User: My target is a TonB-dependent receptor from Rhodanobacteraceae, possibly just one domain of it: MGTVSGKTKNGFTYQGDHAPASAGRVIWTATFRRDGDYAGMRHGCLYGMQDVPPSALDDLVKADIEATWGDAS

My starting minibinder is: SLNFSGLSKKEKKILVKILKIIREIVAKIFDRLMREVLRKGREEGEEEDGDRIAELIRQAYLRIIVFLEQIEGLDITQ

Folding the sequences together gives this model.
Amino acid sequence: MGTVSGKTKNGFTYQGDHAPASAGRVIWTATFRRDGDYAGMRHGCLYGMQDVPPSALDDLVKADIEATWGDAS
Amino acid sequence: SLNFSGLSKKEKKILVKILKIIREIVAKIFDRLMREVLRKGREEGEEEDGDRIAELIRQAYLRIIVFLEQIEGLDITQ
């Protein structure tokens, strides 16, 4: 389990959690807020993660969260 | 009792369809719960408590998605 937070380029903040890598996959969920107001929640999955050290997972999850929400806008 | 290796090809396709529908319903339920918890926290001046409950909701959502992905990852085509 890991917890991440950050900001998207289009002005939302997010807080997320991800499962540990399992069978090369990392599943995550995140909530998004704008100006303190809840805007939505998403989930996603990273593939091909079998060789990624656990210390690098948070940054990769953050990138996927930010990409996933940016496409929705 | 039923196991996935005993299902016909048609039955496996139906199961995958049902799991996709369940994922959509779960997403809608969790989004509505999240909105209510955060709205109530703002209205009652308990935003820190609302944020803590929202965190638990997000974590519960993660566990359900992991479970649904495990079901879909089972070899239902054998």

Where does it sit?

Expert: All structures and binding outcomes here are computed, not measured. Two binder helices lie across the target's strands. The first covers target Tyr38 and reaches His43. The second meets target Ile27, Thr29, Met41 and His43, and forms a salt bridge with Asp17.

User: Binder Gln59 grazes target Asp17, while Leu62 rests against target Met1, Asp17, His18, Ile27, Trp28 and Thr29. Predict the effect of Q59K/L62F on complex formation.

Expert: Complex formation is predicted to be strongly favoured, and both mutations carry forward. Phe62 gains target Ala19 and leaves Ile27 and Trp28, while Lys59 has no stable contact in this model. The flat ring may suit this patch, though neither mutation is tested alone.

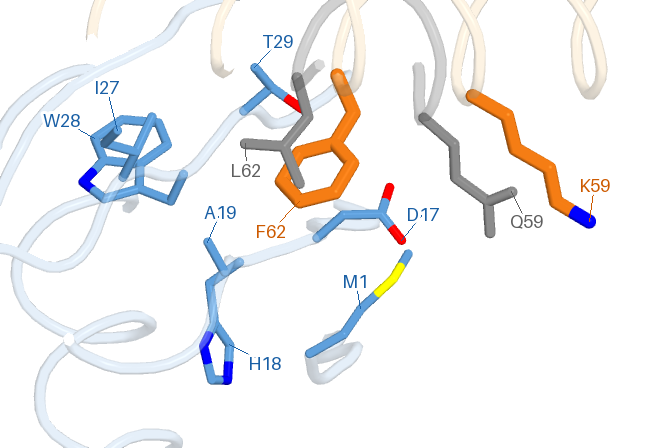
Q59K/L62F near target Met1, Asp17, His18 and Ala19, with old side chains gray, new ones orange and target residues blue. In every panel, a dashed line is a polar contact in that particular model; the discussion ignores those that don't recur across predictions.

User: Binder Phe30 brushes target Met41, Asp51 now has no lasting partner, and Ile65 lies against target Thr29 and His43. Would F30M/D51Y/I65Y be a step backward?

Expert: Yes, predicted binding worsens, so the variant is dropped. The mutated positions keep similar contacts, but hydrogen bonds from binder Arg23 to target His43 and binder Tyr61 to the target Arg42 backbone disappear. The bulkier Tyr65 may displace its neighbours.

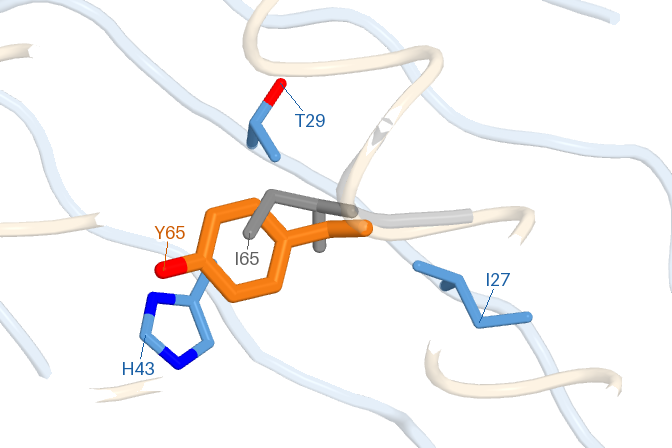
I65Y beside target Ile27, Thr29 and His43.

User: Binder Arg23 hydrogen-bonds to target His43, Phe30 skims target Met41, and Arg58 touches target Gln15 and Thr31 while pairing with Asp17. Is my colleague right that R23Y/F30Y/R58L binds more poorly than the best design so far?

Expert: Yes, it is predicted to bind far more poorly. Leu58 keeps only target Thr31, Tyr23 touches target His43 without a hydrogen bond, and Tyr30 adds nothing. Losing the arginines' polar contacts is a likely cause.

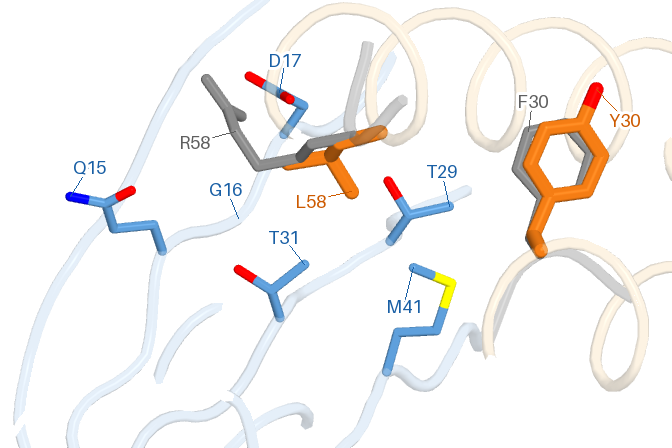
R58L and F30Y with target Gln15, Asp17, Thr31 and Met41.

User: Binder Met34 leans on target Tyr38. Binder Tyr61 covers target Thr29, Met41 and Arg42, hydrogen-bonding to His43 and the Arg42 backbone. What does M34A/Y61F do to complex formation?

Expert: It is predicted to be strongly disfavoured. Phe61 keeps the packing but lacks the hydroxyl for those bonds, and Ala34 still touches target Tyr38. The missing bonds, alanine's smaller surface, or both could be responsible.

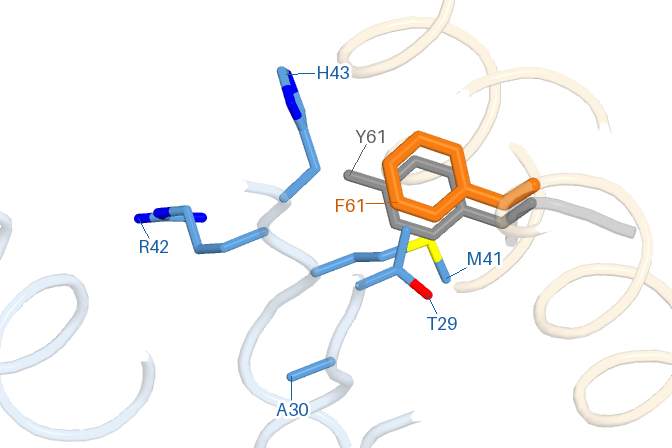
Y61F among target Thr29, Met41, Arg42 and His43.

User: Would replacing that same tyrosine alone, with Y61I, set the binder back?

Expert: Yes, modelled binding worsens. Ile61 touches only target Met41, suggesting that a short, branched side chain cannot span this part of the sheet.

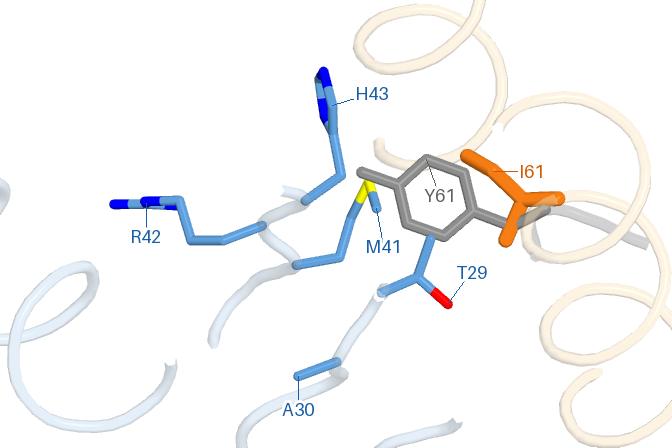
Y61I with target Thr29, Met41, Arg42 and His43.

User: Binder Ala27 hardly reaches target Met41 and His43, and Glu55 has no stable contact. Binder Glu69 touches target Ile27 and holds Arg25 by a salt bridge and a backbone hydrogen bond. My colleague expects weaker binding from A27E/E55L/E69Y. Do you agree?

Expert: No, it is predicted to bind more strongly and becomes the best design so far. Glu27 lies along target Met41, Arg42 and His43, hydrogen-bonding to the histidine's side chain and backbone. Tyr69 trades the salt bridge for added packing against target His43, Gly44 and Cys45. Leu55 finds no partner, so the gain plausibly comes from wider coverage by the other two.

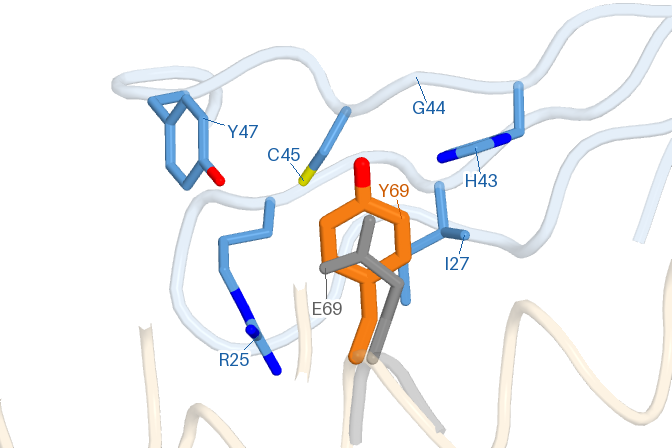
E69Y near target Arg25, Ile27, His43, Gly44 and Cys45.

User: Binder Asp75 forms a salt bridge with target Arg25. Predict how D75V affects complex formation.

Expert: Complex formation is predicted to be favoured, and D75V is kept. The salt bridge goes and Val75 makes no lasting target contact, so the contacts do not explain the gain.

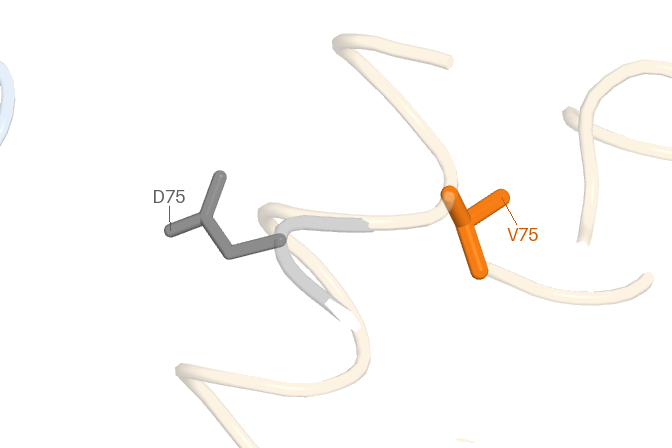
D75V with the old binder laid onto the new pose and no target residue close enough to draw.

User: Binder Tyr61 still covers target Thr29, Met41 and Arg42, but now hydrogen-bonds only to His43. Would Y61F alone be a step backward?

Expert: No, the prediction is more like standing still, and Tyr61 stays. Phe61 preserves the packing, so the hydroxyl seems dispensable here. That casts suspicion on M34A in the earlier pair, although the surrounding design has since changed.

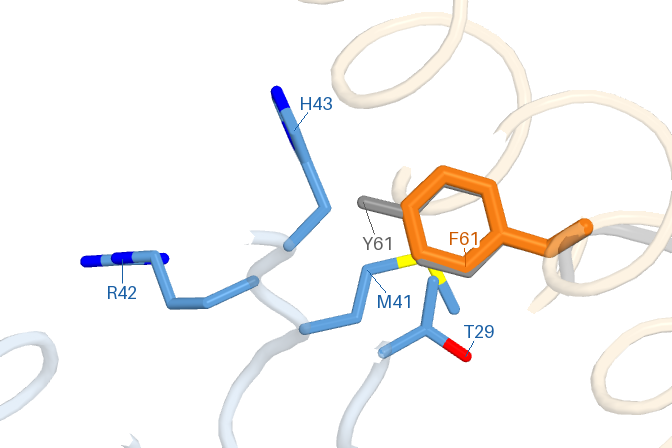
Y61F against target Thr29, Met41, Arg42 and His43.

User: Binder Arg35 touches target Tyr38 and hydrogen-bonds to the Ala39 backbone. Binder Lys59 now pairs with target Asp17, and Phe62 covers target Met1, Asp17, His18, Ala19 and Thr29. Does R35E/K59G/F62V bind more poorly, as my colleague thinks?

Expert: Yes, predicted binding is much weaker. Val62 reaches only target Thr29, Gly59 loses the salt bridge, and Glu35 loses the hydrogen bond. These losses probably add up, and glycine may also loosen the helix.

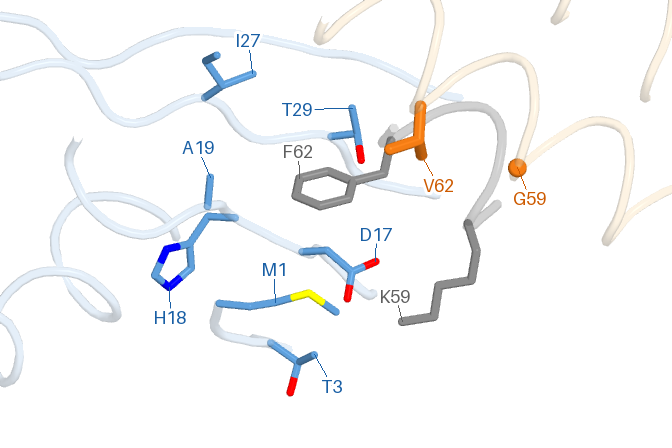
F62V and K59G near target Met1, Asp17, His18, Ala19 and Thr29.

User: Binder Asp31 hydrogen-bonds to target Tyr38 and touches Met41, with binder Lys59 and Phe62 placed as before. What do you predict for complex formation with D31L/K59N/F62W?

Expert: It is predicted to be disfavoured. Leu31 spreads over target Tyr38 through Met41 without the hydrogen bond, and Asn59 loses the salt bridge. Trp62 gains target Ile27 and Trp28 but leaves Met1. The added packing apparently fails to repay these losses.

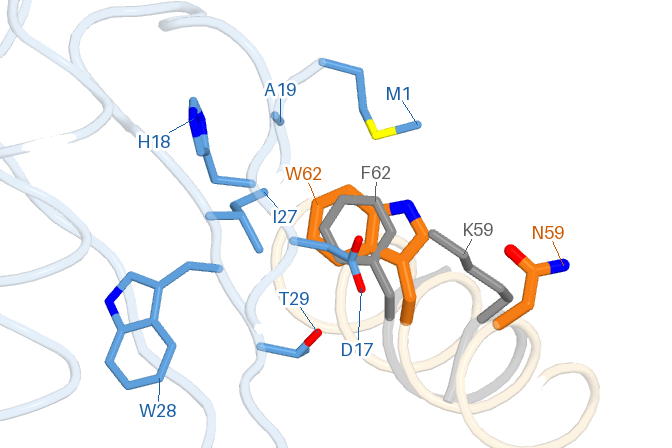
F62W and K59N with target Met1, Asp17, Ile27 and Trp28.

User: Binder Val66 sits against target Ile27. Would V66I lose ground?

Expert: No, predicted binding holds level, and Val66 stays. Ile66 only grazes target Ala19 and Ile27, while binder Phe62 loses target Ala19. The extra carbon seems to add no useful packing.

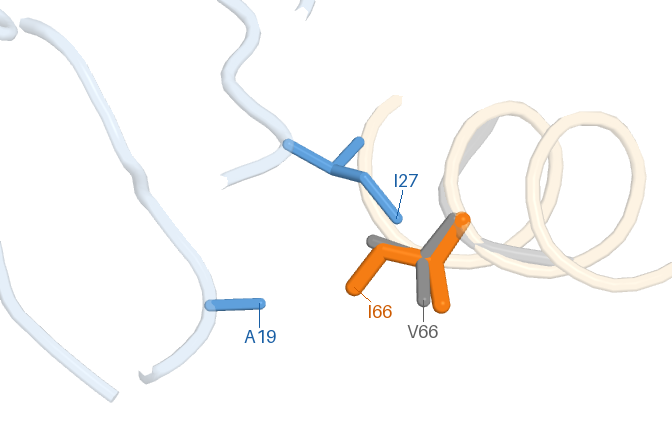
V66I beside target Ala19 and Ile27.

User: Given binder Asp31's contacts with target Tyr38 and Met41, my colleague thinks D31N weakens binding. Is that true?

Expert: No, computed binding is comparable, and Asp31 stays. Asn31 keeps the hydrogen bond to target Tyr38, touches Gly40 and bonds to the Met41 backbone. The negative charge appears unnecessary.

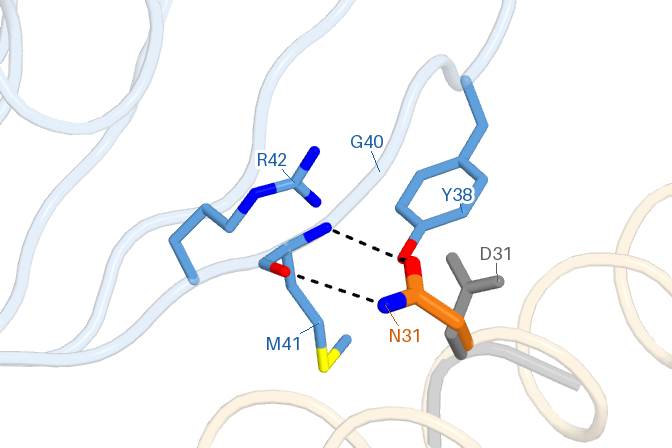
D31N with target Tyr38, Gly40, Met41 and Arg42.

User: Binder Gly73 makes only glancing contact with target Arg25. Predict the outcome of G73L.

Expert: It is predicted to leave complex formation essentially unaffected and is not kept. Leu73 rests against target Ala23 and Arg25, but this edge of the site may offer little reward for packing.

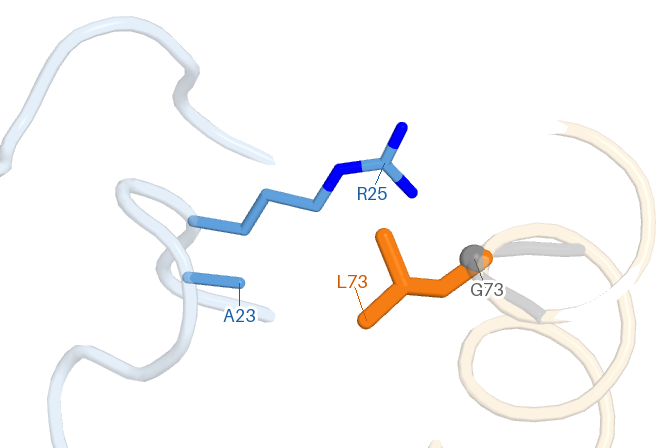
G73L near target Ala23 and Arg25.

User: Binder Arg35 contacts target Tyr38 and the Ala39 backbone, while binder Gln70 brushes target Arg25. Would R35K/Q70I be a step backward?

Expert: No, expected binding hardly moves, and the design stays as it is. Lys35 keeps target Tyr38 but loses the backbone hydrogen bond, and Ile70 remains marginal. That bond therefore looks dispensable.

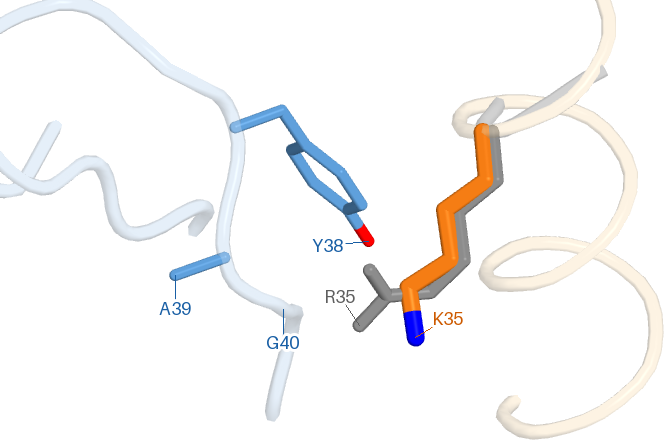
R35K beside target Tyr38, Ala39 and Gly40.

User: Binder Tyr61 spans target Thr29, Met41, Arg42 and His43, and binder Gly73 skims target Arg25. My colleague suspects Y61M/G73Y binds more poorly. What is your view?

Expert: Predicted binding is comparable, and neither mutation is kept. Met61 retains target Thr29 and Met41, while Tyr73 meets target Ala23 and Arg25. Methionine may supply the reach that isoleucine lacks, though compensation by Tyr73 is possible.

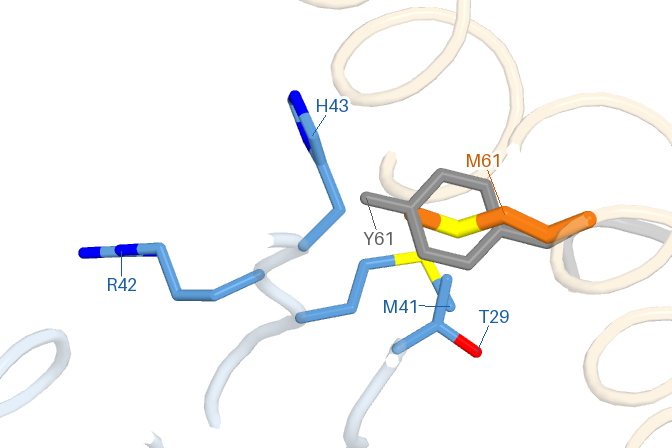
Y61M among target Thr29, Met41, Arg42 and His43.

User: Binder Glu27 hydrogen-bonds to target His43, Asp31 bonds to target Tyr38, and Ile65 lies against target Thr29 and His43. How does E27I/D31N/I65K affect complex formation?

Expert: It is predicted to be strongly disfavoured. Ile27 keeps target Met41 and Arg42 but loses His43, while Lys65 keeps its contacts and hydrogen-bonds to that histidine. Since D31N alone is neutral, the likelier causes are the lost Glu27 bonds or the cost of partly burying lysine's charge.

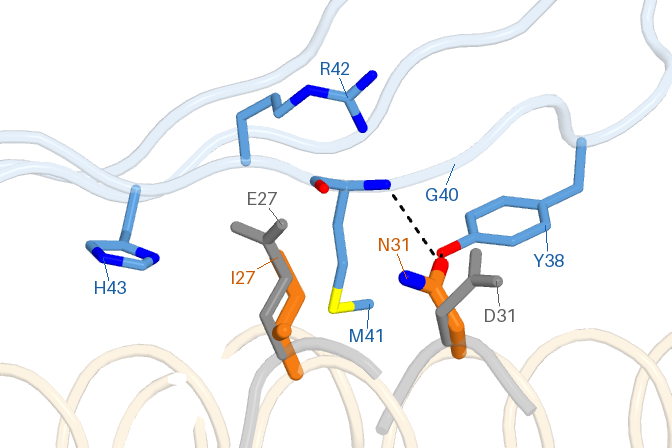
E27I and D31N with target Tyr38, Met41, Arg42 and His43.

User: Binder Glu72 just reaches target Tyr47. Would E72M be a setback?

Expert: No, predicted binding is about the same, and Glu72 stays. Met72 has no stable target contact. Binder Glu27 loses its hydrogen bonds to target His43, but binder Glu24 and Tyr69 form their own, which may compensate.

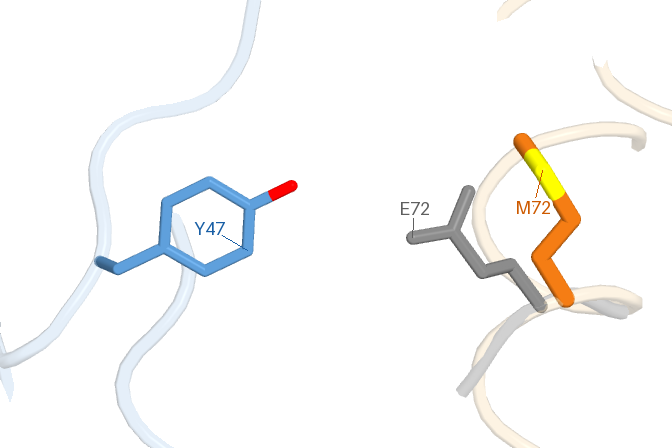
E72M near target Tyr47.

User: Which design is best overall, and what does this target want?

Expert: The best carries A27E/E55L/Q59K/L62F/E69Y/D75V. It is predicted to bind far better than the start, with a confidently modelled interface: SLNFSGLSKKEKKILVKILKIIREIVEKIFDRLMREVLRKGREEGEEEDGDRIALLIRKAYFRIIVFLYQIEGLVITQ

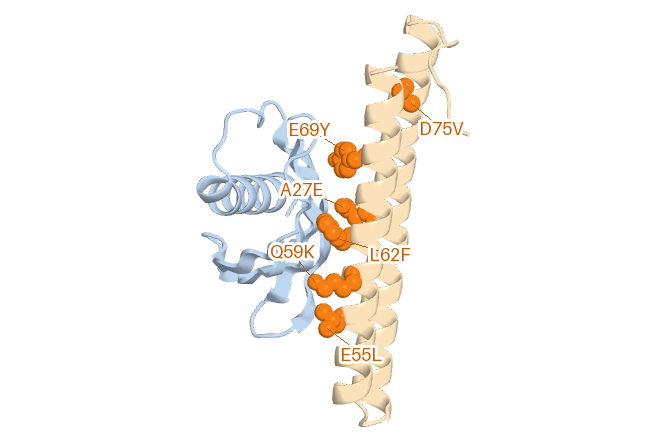
The whole final complex, with the target pale blue, the binder pale orange and side chains that differ from the start as orange spheres.

The predictions favour broad packing across the target's strands, supported by polar contacts. On the binder's second helix, they favour Phe62 by target Met1, His18 and Ala19, and a residue at 61 that reaches both target Thr29 and Met41: tyrosine, phenylalanine or possibly methionine. Compact hydrophobic residues suit 65 and 66, Tyr69 extends the packing toward target Cys45, and positive Arg58 and Lys59 complement target Asp17.

On the first helix, they favour a hydrogen-bonding partner for target His43, such as Glu27, with Arg23 nearby. Around target Tyr38, they favour aspartate or asparagine at binder position 31, alongside Met34, Leu38 and arginine or lysine at 35. Extra bulk at binder positions 66 and 73 brings no clear predicted gain.

They argue against isoleucine at 61. Variants with valine or tryptophan at 62, tyrosine or lysine at 65, leucine at 31 or 58, isoleucine at 27 or alanine at 34 also fare worse, though these come in combinations and the individual blame is uncertain.